# Designing a minibinder against methionine–tRNA ligase

The starting design, an 81-residue minibinder, sets an acidic stretch against the target's positively charged strand, with its fourth helix and the following loop resting alongside.

Target, methionine–tRNA ligase: MKYAPIKPEITFDDFAKVDIRVGKIVEVSEVAKSDKLMKLTVDFGDHTRSILAGIKQERDDPKEIEGKQALFVVNLPERKMAGEVSQGMLFDIGYEDKLQPCLACPENEMPNGARAG

Starting binder: GIELTDENLRAIDDDEDIAKAFVRAGVPVIDPETGRFDPDATRAELRRRGISPALVARLIAALLFLFASGYPLDPEEVLNQ

Predicted starting complex, target first:
């Protein structure tokens, strides 16, 4: 197994700018113009977001993650991809290292919207 | 290959389309040895082609977001459409 190199050193100020939250994946739906992206509807407690993730081909049934909590970056600018708008970024494990990906999940169920870090 | 200009690149408003345009124009995006996004190679080629530094930075940021979202770009697939 050869992992990605460790990224260059950052300041604590850089890290402190990143807002990571627990979200519950309440729906996983198709993106019509993509065979690679799925749209996640994610509940953060006081609001919901649409977040695109490249999980379509990783699982036999991507909808199996409905109901699970995971970690998301929530303070990135919105981006358009595959004709849809993404309002955050799934904080997953394994994709960059070409592993079978999995969600980064809280150890126990937490309130939706709880901040990590 | 396909000519990339500041004007043509500013017109693209979808991150997937940016990635595909780079592949089709022969701009390196994915390092074939690691399978990962190589932003230094992408930046260097865009600058060699005369794309303005501010636009290069914006395009690199767009691709960083796309790939952090887990988008699996396959350059061979793009070229074979």
């Amino acid at each position: 197994m050869k992992y990605a190199p460790i990224k260059p050193e950052i300041t604590f100020d850089d890290f402190a700018k990143v807002d990571i939250r627990v979200g519950k994946i309440v729906e996983v739906s198709e993106v019509a113009k993509s065979d690679k992206l799925m749209k996640l509807t994610v509940d953060f407690g006081d609001h919901t977001r649409s977040i695109l993730a490249g999980i379509k081909q990783e699982r036999d049934d991507p909808k199996e993650i409905e109901g699970k909590q995971a970690l998301f970056v929530v303070n990135l600018p919105e981006r358009k991809m595959a004709g849809e708008v993404s309002q955050g970024m799934l904080f997953d494990i394994g994709y960059e290292d070409k592993l079978q990906p999995c969600l980064a999940c809280p150890e126990n169920e937490m309130p939706n919207g709880a901040r990590a870090g | 290959g396909i000519e990339l200009t500041d004007e043509n690149l500013r017109a693209i408003d979808d991150d997937e389309d940016i990635a595909k345009a780079f592949v089709r124009a022969g701009v390196p995006v994915i390092d074939p040895e690691t399978g990962r996004f190589d932003p230094d190679a992408t930046r260097a080629e865009l600058r060699r082609r005369g794309i303005s530094p501010a636009l290069v930075a914006r395009l690199i940021a767009a691709l960083l977001f796309l790939f952090a979202s887990g988008y699996p770009l396959d350059p061979e697939e793009v070229l074979n459409q």

All structures and binding effects here are computed, not measured, and may be mistaken. Residues belong to the binder unless marked as the target's. Each variant is compared with the running best, and its mutations are kept only where stated.

## Around target Met81

Q: Does binding survive proline in place of Phe65 and serine in place of Tyr71? Phe65 packs against target Leu76 and Arg79; Tyr71 touches target Lys36 and Leu37 and hydrogen-bonds through its backbone to target Tyr95.

A: No, predicted binding weakens sharply, and no reliable pose emerges. Proline may distort the helix, and serine gives up aromatic packing.

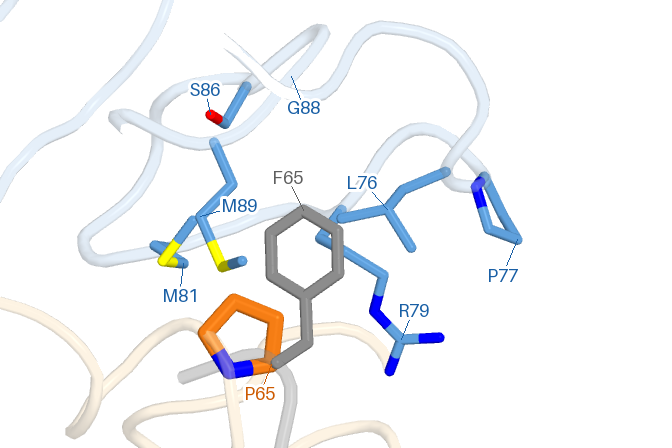
Proline in place of Phe65 near target Leu76, Arg79 and Met81, with old side chains gray, new ones orange and target residues blue. Throughout, dashed lines are the polar contacts of just the one model drawn; the text follows the consensus of the predictions, so the two can differ.

Q: Do glutamate in place of Asp14 and tryptophan in place of Glu16 improve complementarity? Asp14 touches target Lys80 and Met81 and hydrogen-bonds to the backbone of target Ala82 and Gly83; Glu16 rests on target Ala82.

A: No, modelled binding worsens greatly, leaving placement uncertain. Either larger side chain might fit this turn poorly.

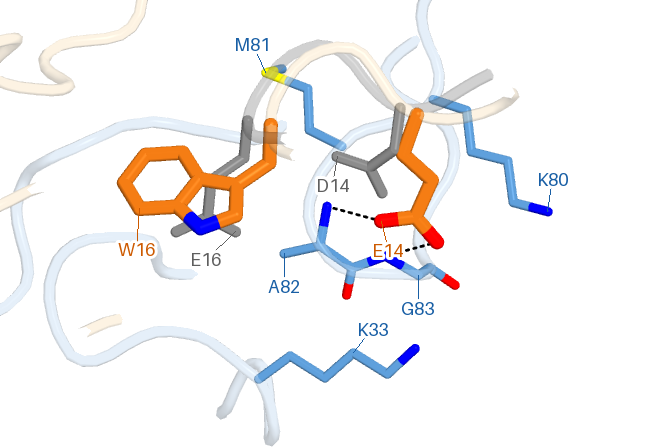
Glutamate in place of Asp14 and tryptophan in place of Glu16, by target Lys80 to Gly83.

Q: Is the variant with asparagine in place of Gly35 and lysine in place of Ser69 predicted to bind better or worse? Gly35's backbone hydrogen-bonds to target Lys98; Ser69 touches target Met81 and pairs backbones with target Gly54.

A: Worse than the running best, by prediction, with no dependable pose. Such close backbone approaches may need small residues.

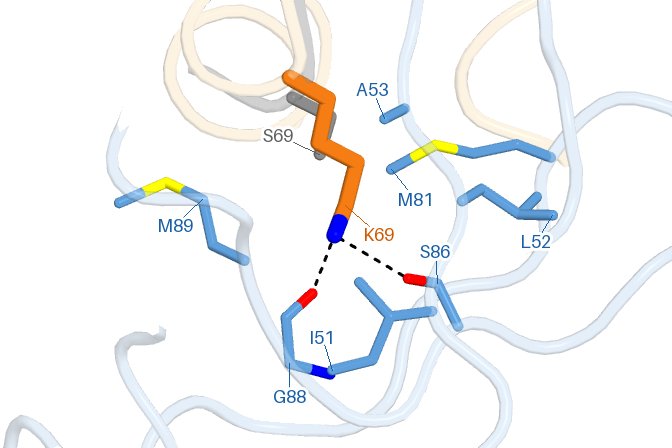
Lysine in place of Ser69, near target Ala53, Met81 and Met89.

## Target Ala82 and the flanking loops

Q: Are phenylalanine in place of Glu16 and isoleucine in place of Arg36 worth keeping? Glu16 touches target Ala82; Arg36 touches target Ala4 and salt-bridges target Asp97.

A: Not especially; computed binding barely changes, so neither is kept. Phe16 still meets target Ala82, while Ile36 only grazes target Glu96. New hydrogen bonds from Gln81 to target Asp35 may offset the lost bridge.

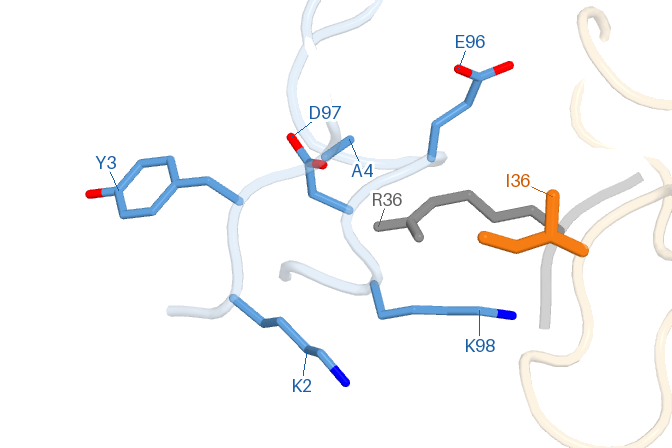
Isoleucine in place of Arg36, near target Ala4, Glu96 and Asp97.

Q: Do lysine in place of Ala68 and tyrosine in place of Glu77 disrupt association? The originals lie against target Met89 and Lys36, respectively.

A: No, predicted association improves, making this the running best. Both contacts persist, while Lys68 salt-bridges target Glu96 and Tyr77 hydrogen-bonds to target Asp35. Either link to these acidic residues could explain the gain.

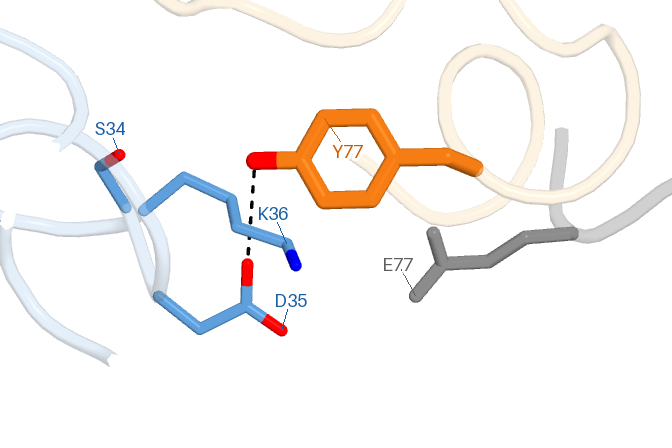
Tyrosine in place of Glu77, beside target Asp35 and Lys36.

Q: Does binding survive leucine in place of Glu16 and alanine in place of Phe65? Glu16 meets target Ala82; Phe65 now covers target Leu76, Arg79, Met81 and Met89.

A: Yes, and it is predicted to improve; both mutations carry forward. Leu16 plausibly suits the nonpolar target Ala82 better than a charge does. Ala65 touches only target Arg79, so the ring appears dispensable, and alanine, unlike proline, favors a helix.

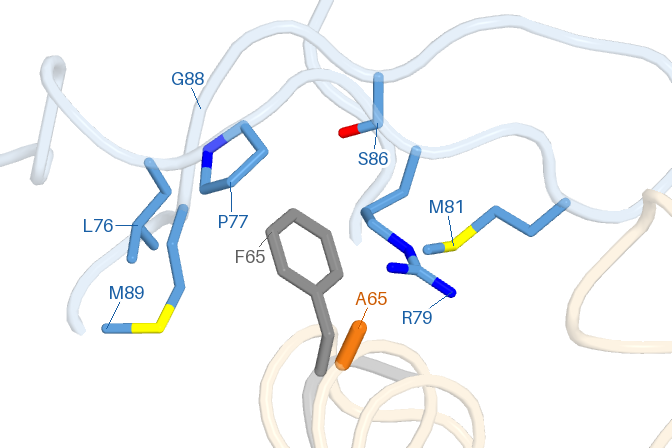
Alanine in place of Phe65, near target Leu76, Arg79, Met81 and Met89.

## The basic strand and its surroundings

Q: Do tryptophan in place of Asp13 and methionine in place of Asp15 improve complementarity? Asp13 salt-bridges target Lys80; Asp15 salt-bridges target Arg79 and pairs backbones with target Lys80.

A: No, modelled binding falls steeply and the pose becomes unreliable. Neutral side chains probably cannot replace this charge pairing.

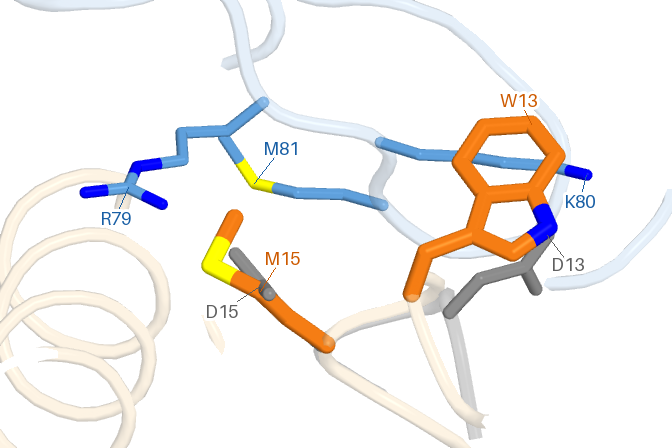
Tryptophan in place of Asp13 and methionine in place of Asp15, by target Arg79 and Lys80.

Q: Is the variant with phenylalanine in place of both Leu16 and Tyr77 expected to bind better or worse? The originals touch target Ala82 and Lys36, respectively.

A: Worse than the running best, the prediction says. Both contacts remain, leaving the decline unexplained.

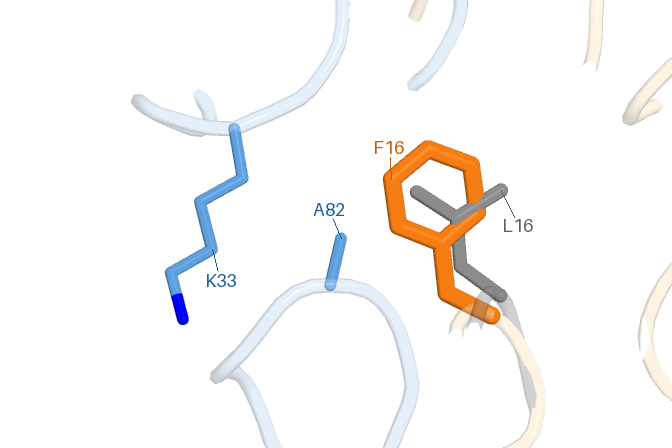
Phenylalanine in place of Leu16, near target Lys33 and Ala82.

Q: Are arginine in place of Phe67 and tryptophan in place of Pro72 worth keeping? Phe67 lies on target Tyr95 and Glu96; Pro72 brushes target Lys36 and Tyr95.

A: Not especially; expected binding holds level, and the running best stays. Both newcomers hydrogen-bond to target Tyr95's backbone, and Arg67 salt-bridges target Glu96. Extra contacts need not bring a gain.

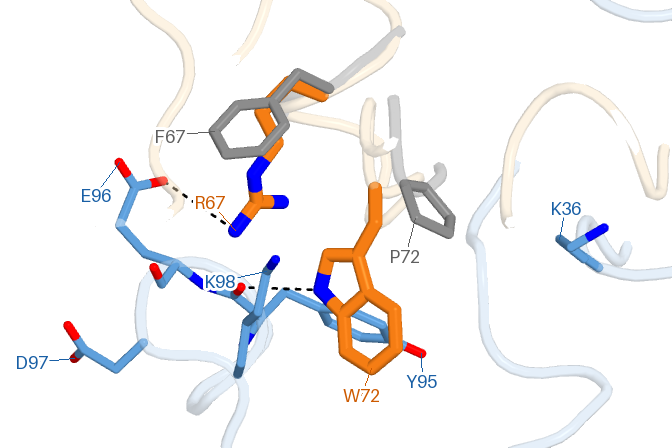
Arginine in place of Phe67 and tryptophan in place of Pro72, near target Tyr95, Glu96 and Lys98.

Q: Does glutamate in place of both Asp14 and Ala61 disrupt association? Asp14 engages target Lys80 through Gly83; Ala61 skims target Arg79.

A: Yes, severely, as modelled. Glu14 keeps aspartate's contacts and Glu61 finds no stable partner, so contacts reveal little. The extra length at 14 may strain the fit.

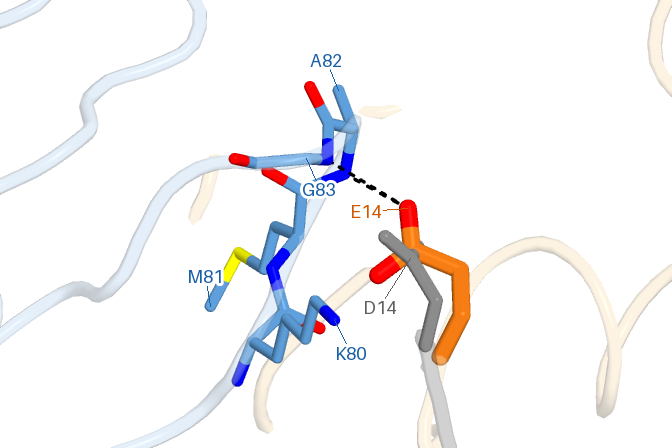
Glutamate in place of Asp14, against target Lys80 to Gly83.

## The fourth helix and the Arg36 loop

Q: Does binding survive tryptophan in place of Arg36 and phenylalanine in place of Leu66? Here the originals touch target Ala4 and Met81, respectively.

A: No, predicted binding drops heavily. Trp36 moves onto target Tyr95 and Glu96, which Phe67 leaves. Phe66 still meets target Met81, but Ala65 loses target Arg79. Added bulk may shift the helix.

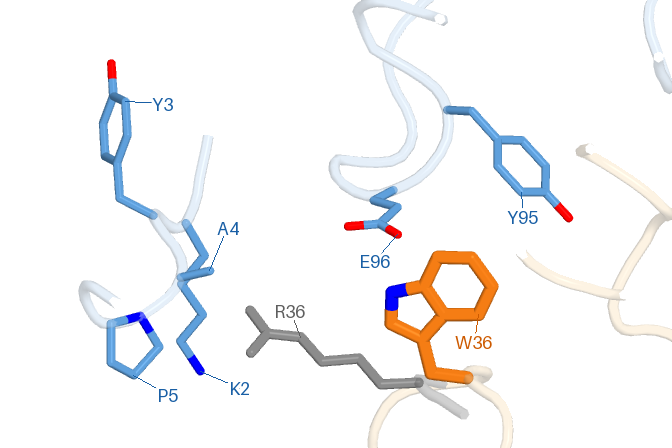
Tryptophan in place of Arg36, near target Ala4, Tyr95 and Glu96.

Q: Do leucine in place of Ala62 and tyrosine in place of Phe67 improve complementarity? Ala62 grazes target Arg79; Phe67 rests on target Tyr95 and Glu96.

A: No, computed binding worsens. The contacts are unchanged and offer no explanation.

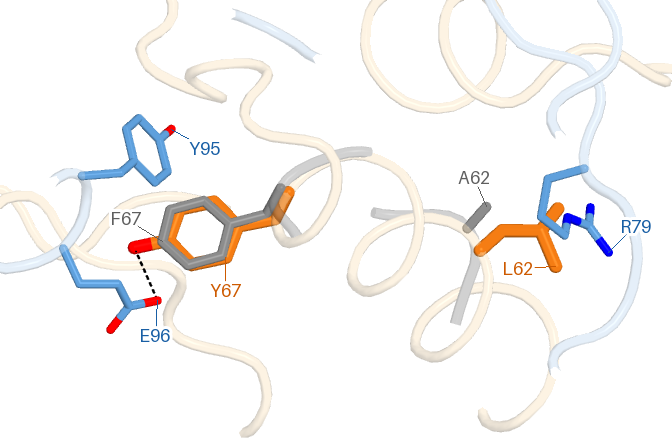
Leucine in place of Ala62 and tyrosine in place of Phe67, near target Arg79, Tyr95 and Glu96.

Q: Is the variant with alanine in place of Asp14 and leucine in place of Arg36 predicted to bind better or worse? Asp14 hydrogen-bonds to the backbone of target Ala82 and Gly83; Arg36 touches target Ala4.

A: Far worse, by prediction, with no trustworthy pose. Alanine cannot supply those bonds and is the likelier cause, since isoleucine at 36 is tolerated in an earlier variant.

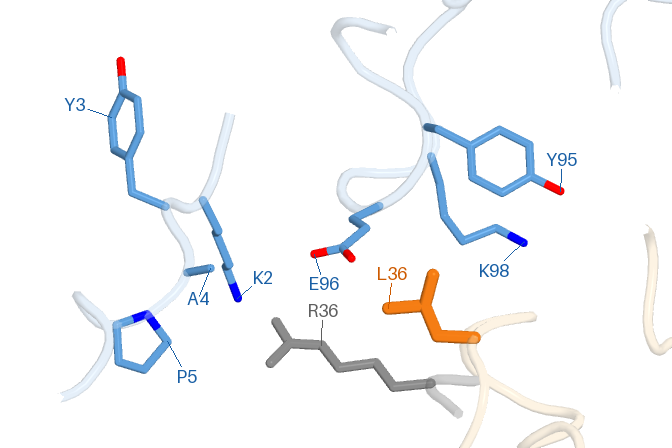
Leucine in place of Arg36, near target Ala4, Tyr95 and Glu96.

Q: Are asparagine in place of Asp13 and phenylalanine in place of Leu66 worth keeping? Asp13 salt-bridges target Lys80; Leu66 packs against target Met81.

A: No, expected binding declines sharply. Uncharged Asn13 hardly reaches target Lys80. Phe66 stays on target Met81, but Ala65 and Phe67 again lose their contacts, suggesting the ring is too bulky.

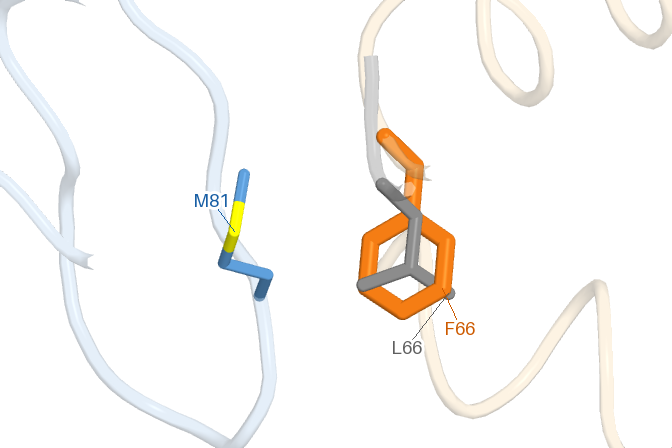
Phenylalanine in place of Leu66, against target Met81.

## Near target Lys36, Arg79 and Asp97

Q: Does glutamate in place of both Ala61 and Tyr77 disrupt association? Ala61 skims target Arg79; Tyr77 leans on target Lys36.

A: No, modelled association strengthens, and this becomes the running best despite Phe67 losing its contacts. Glu77, the starting residue restored, now salt-bridges target Lys36. Glu61 only brushes target Arg79, though its charge may help. Its presence here points toward Glu14 as the problem in their earlier pairing.

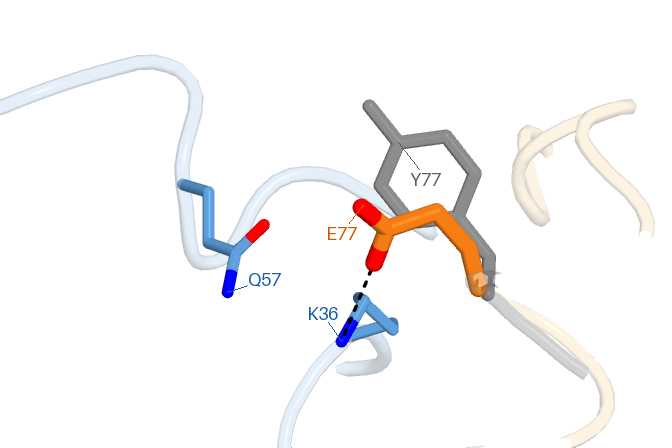
Glutamate in place of Tyr77, near target Lys36 and Gln57.

Q: Does binding survive glutamine in place of Arg36 and glutamate in place of Ala62? Arg36 now salt-bridges target Asp97; Ala62 grazes target Arg79.

A: No, predicted binding weakens greatly. Gln36 merely brushes target Glu96 and Lys98, and Glu62 packs against target Arg79 without a salt bridge. The lost bridge or crowding at 62 could be responsible.

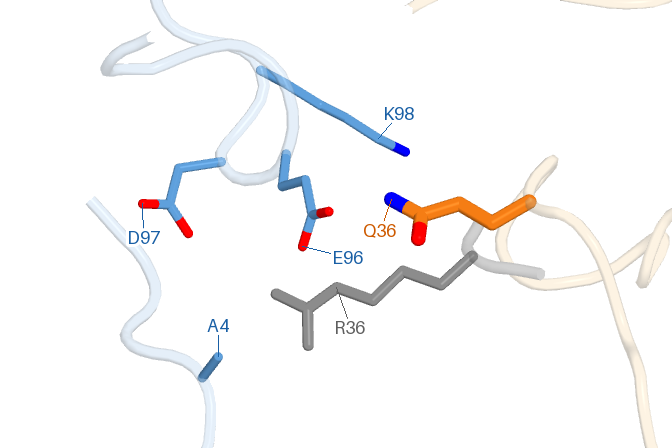
Glutamine in place of Arg36, near target Glu96, Asp97 and Lys98.

## The whole interface

The best design differs from the start by Leu16, Glu61, Ala65 and Lys68. It is predicted to bind far better, with a confidently modelled interface.

Final binder: GIELTDENLRAIDDDLDIAKAFVRAGVPVIDPETGRFDPDATRAELRRRGISPALVARLIEALLALFKSGYPLDPEEVLNQ

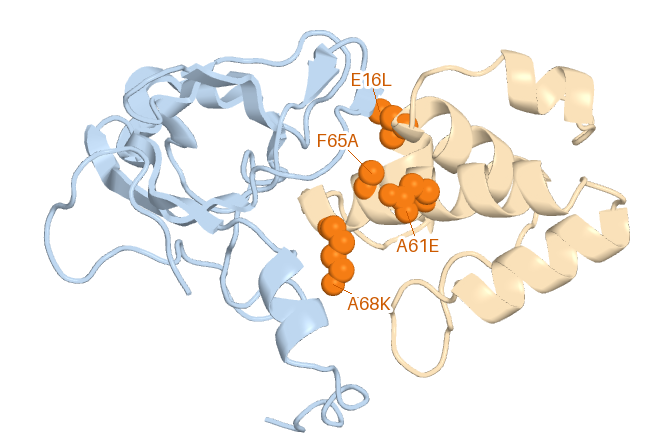
The final complex, with the target pale blue, the binder pale orange and side chains differing from the start as orange spheres.

Q: What does this target want from a binder?

A: Because mutations come in pairs, individual roles are inferred. The predictions favor aspartates at 13 and 15 for target Lys80 and Arg79, and a short aspartate at 14 for the backbone of target Ala82 and Gly83. They also favor complementary charges nearby: Lys68 for target Glu96, Glu77 for target Lys36 and, less certainly, Arg36 for target Asp97.

For packing, they favor leucines at 16 and 66 against target Ala82 and Met81, small residues at 62, 65 and 69, and Tyr71 against target Lys36 and Leu37. They weigh against neutralizing the acidic stretch, resizing Asp14, putting proline at 65 or placing a ring at 66.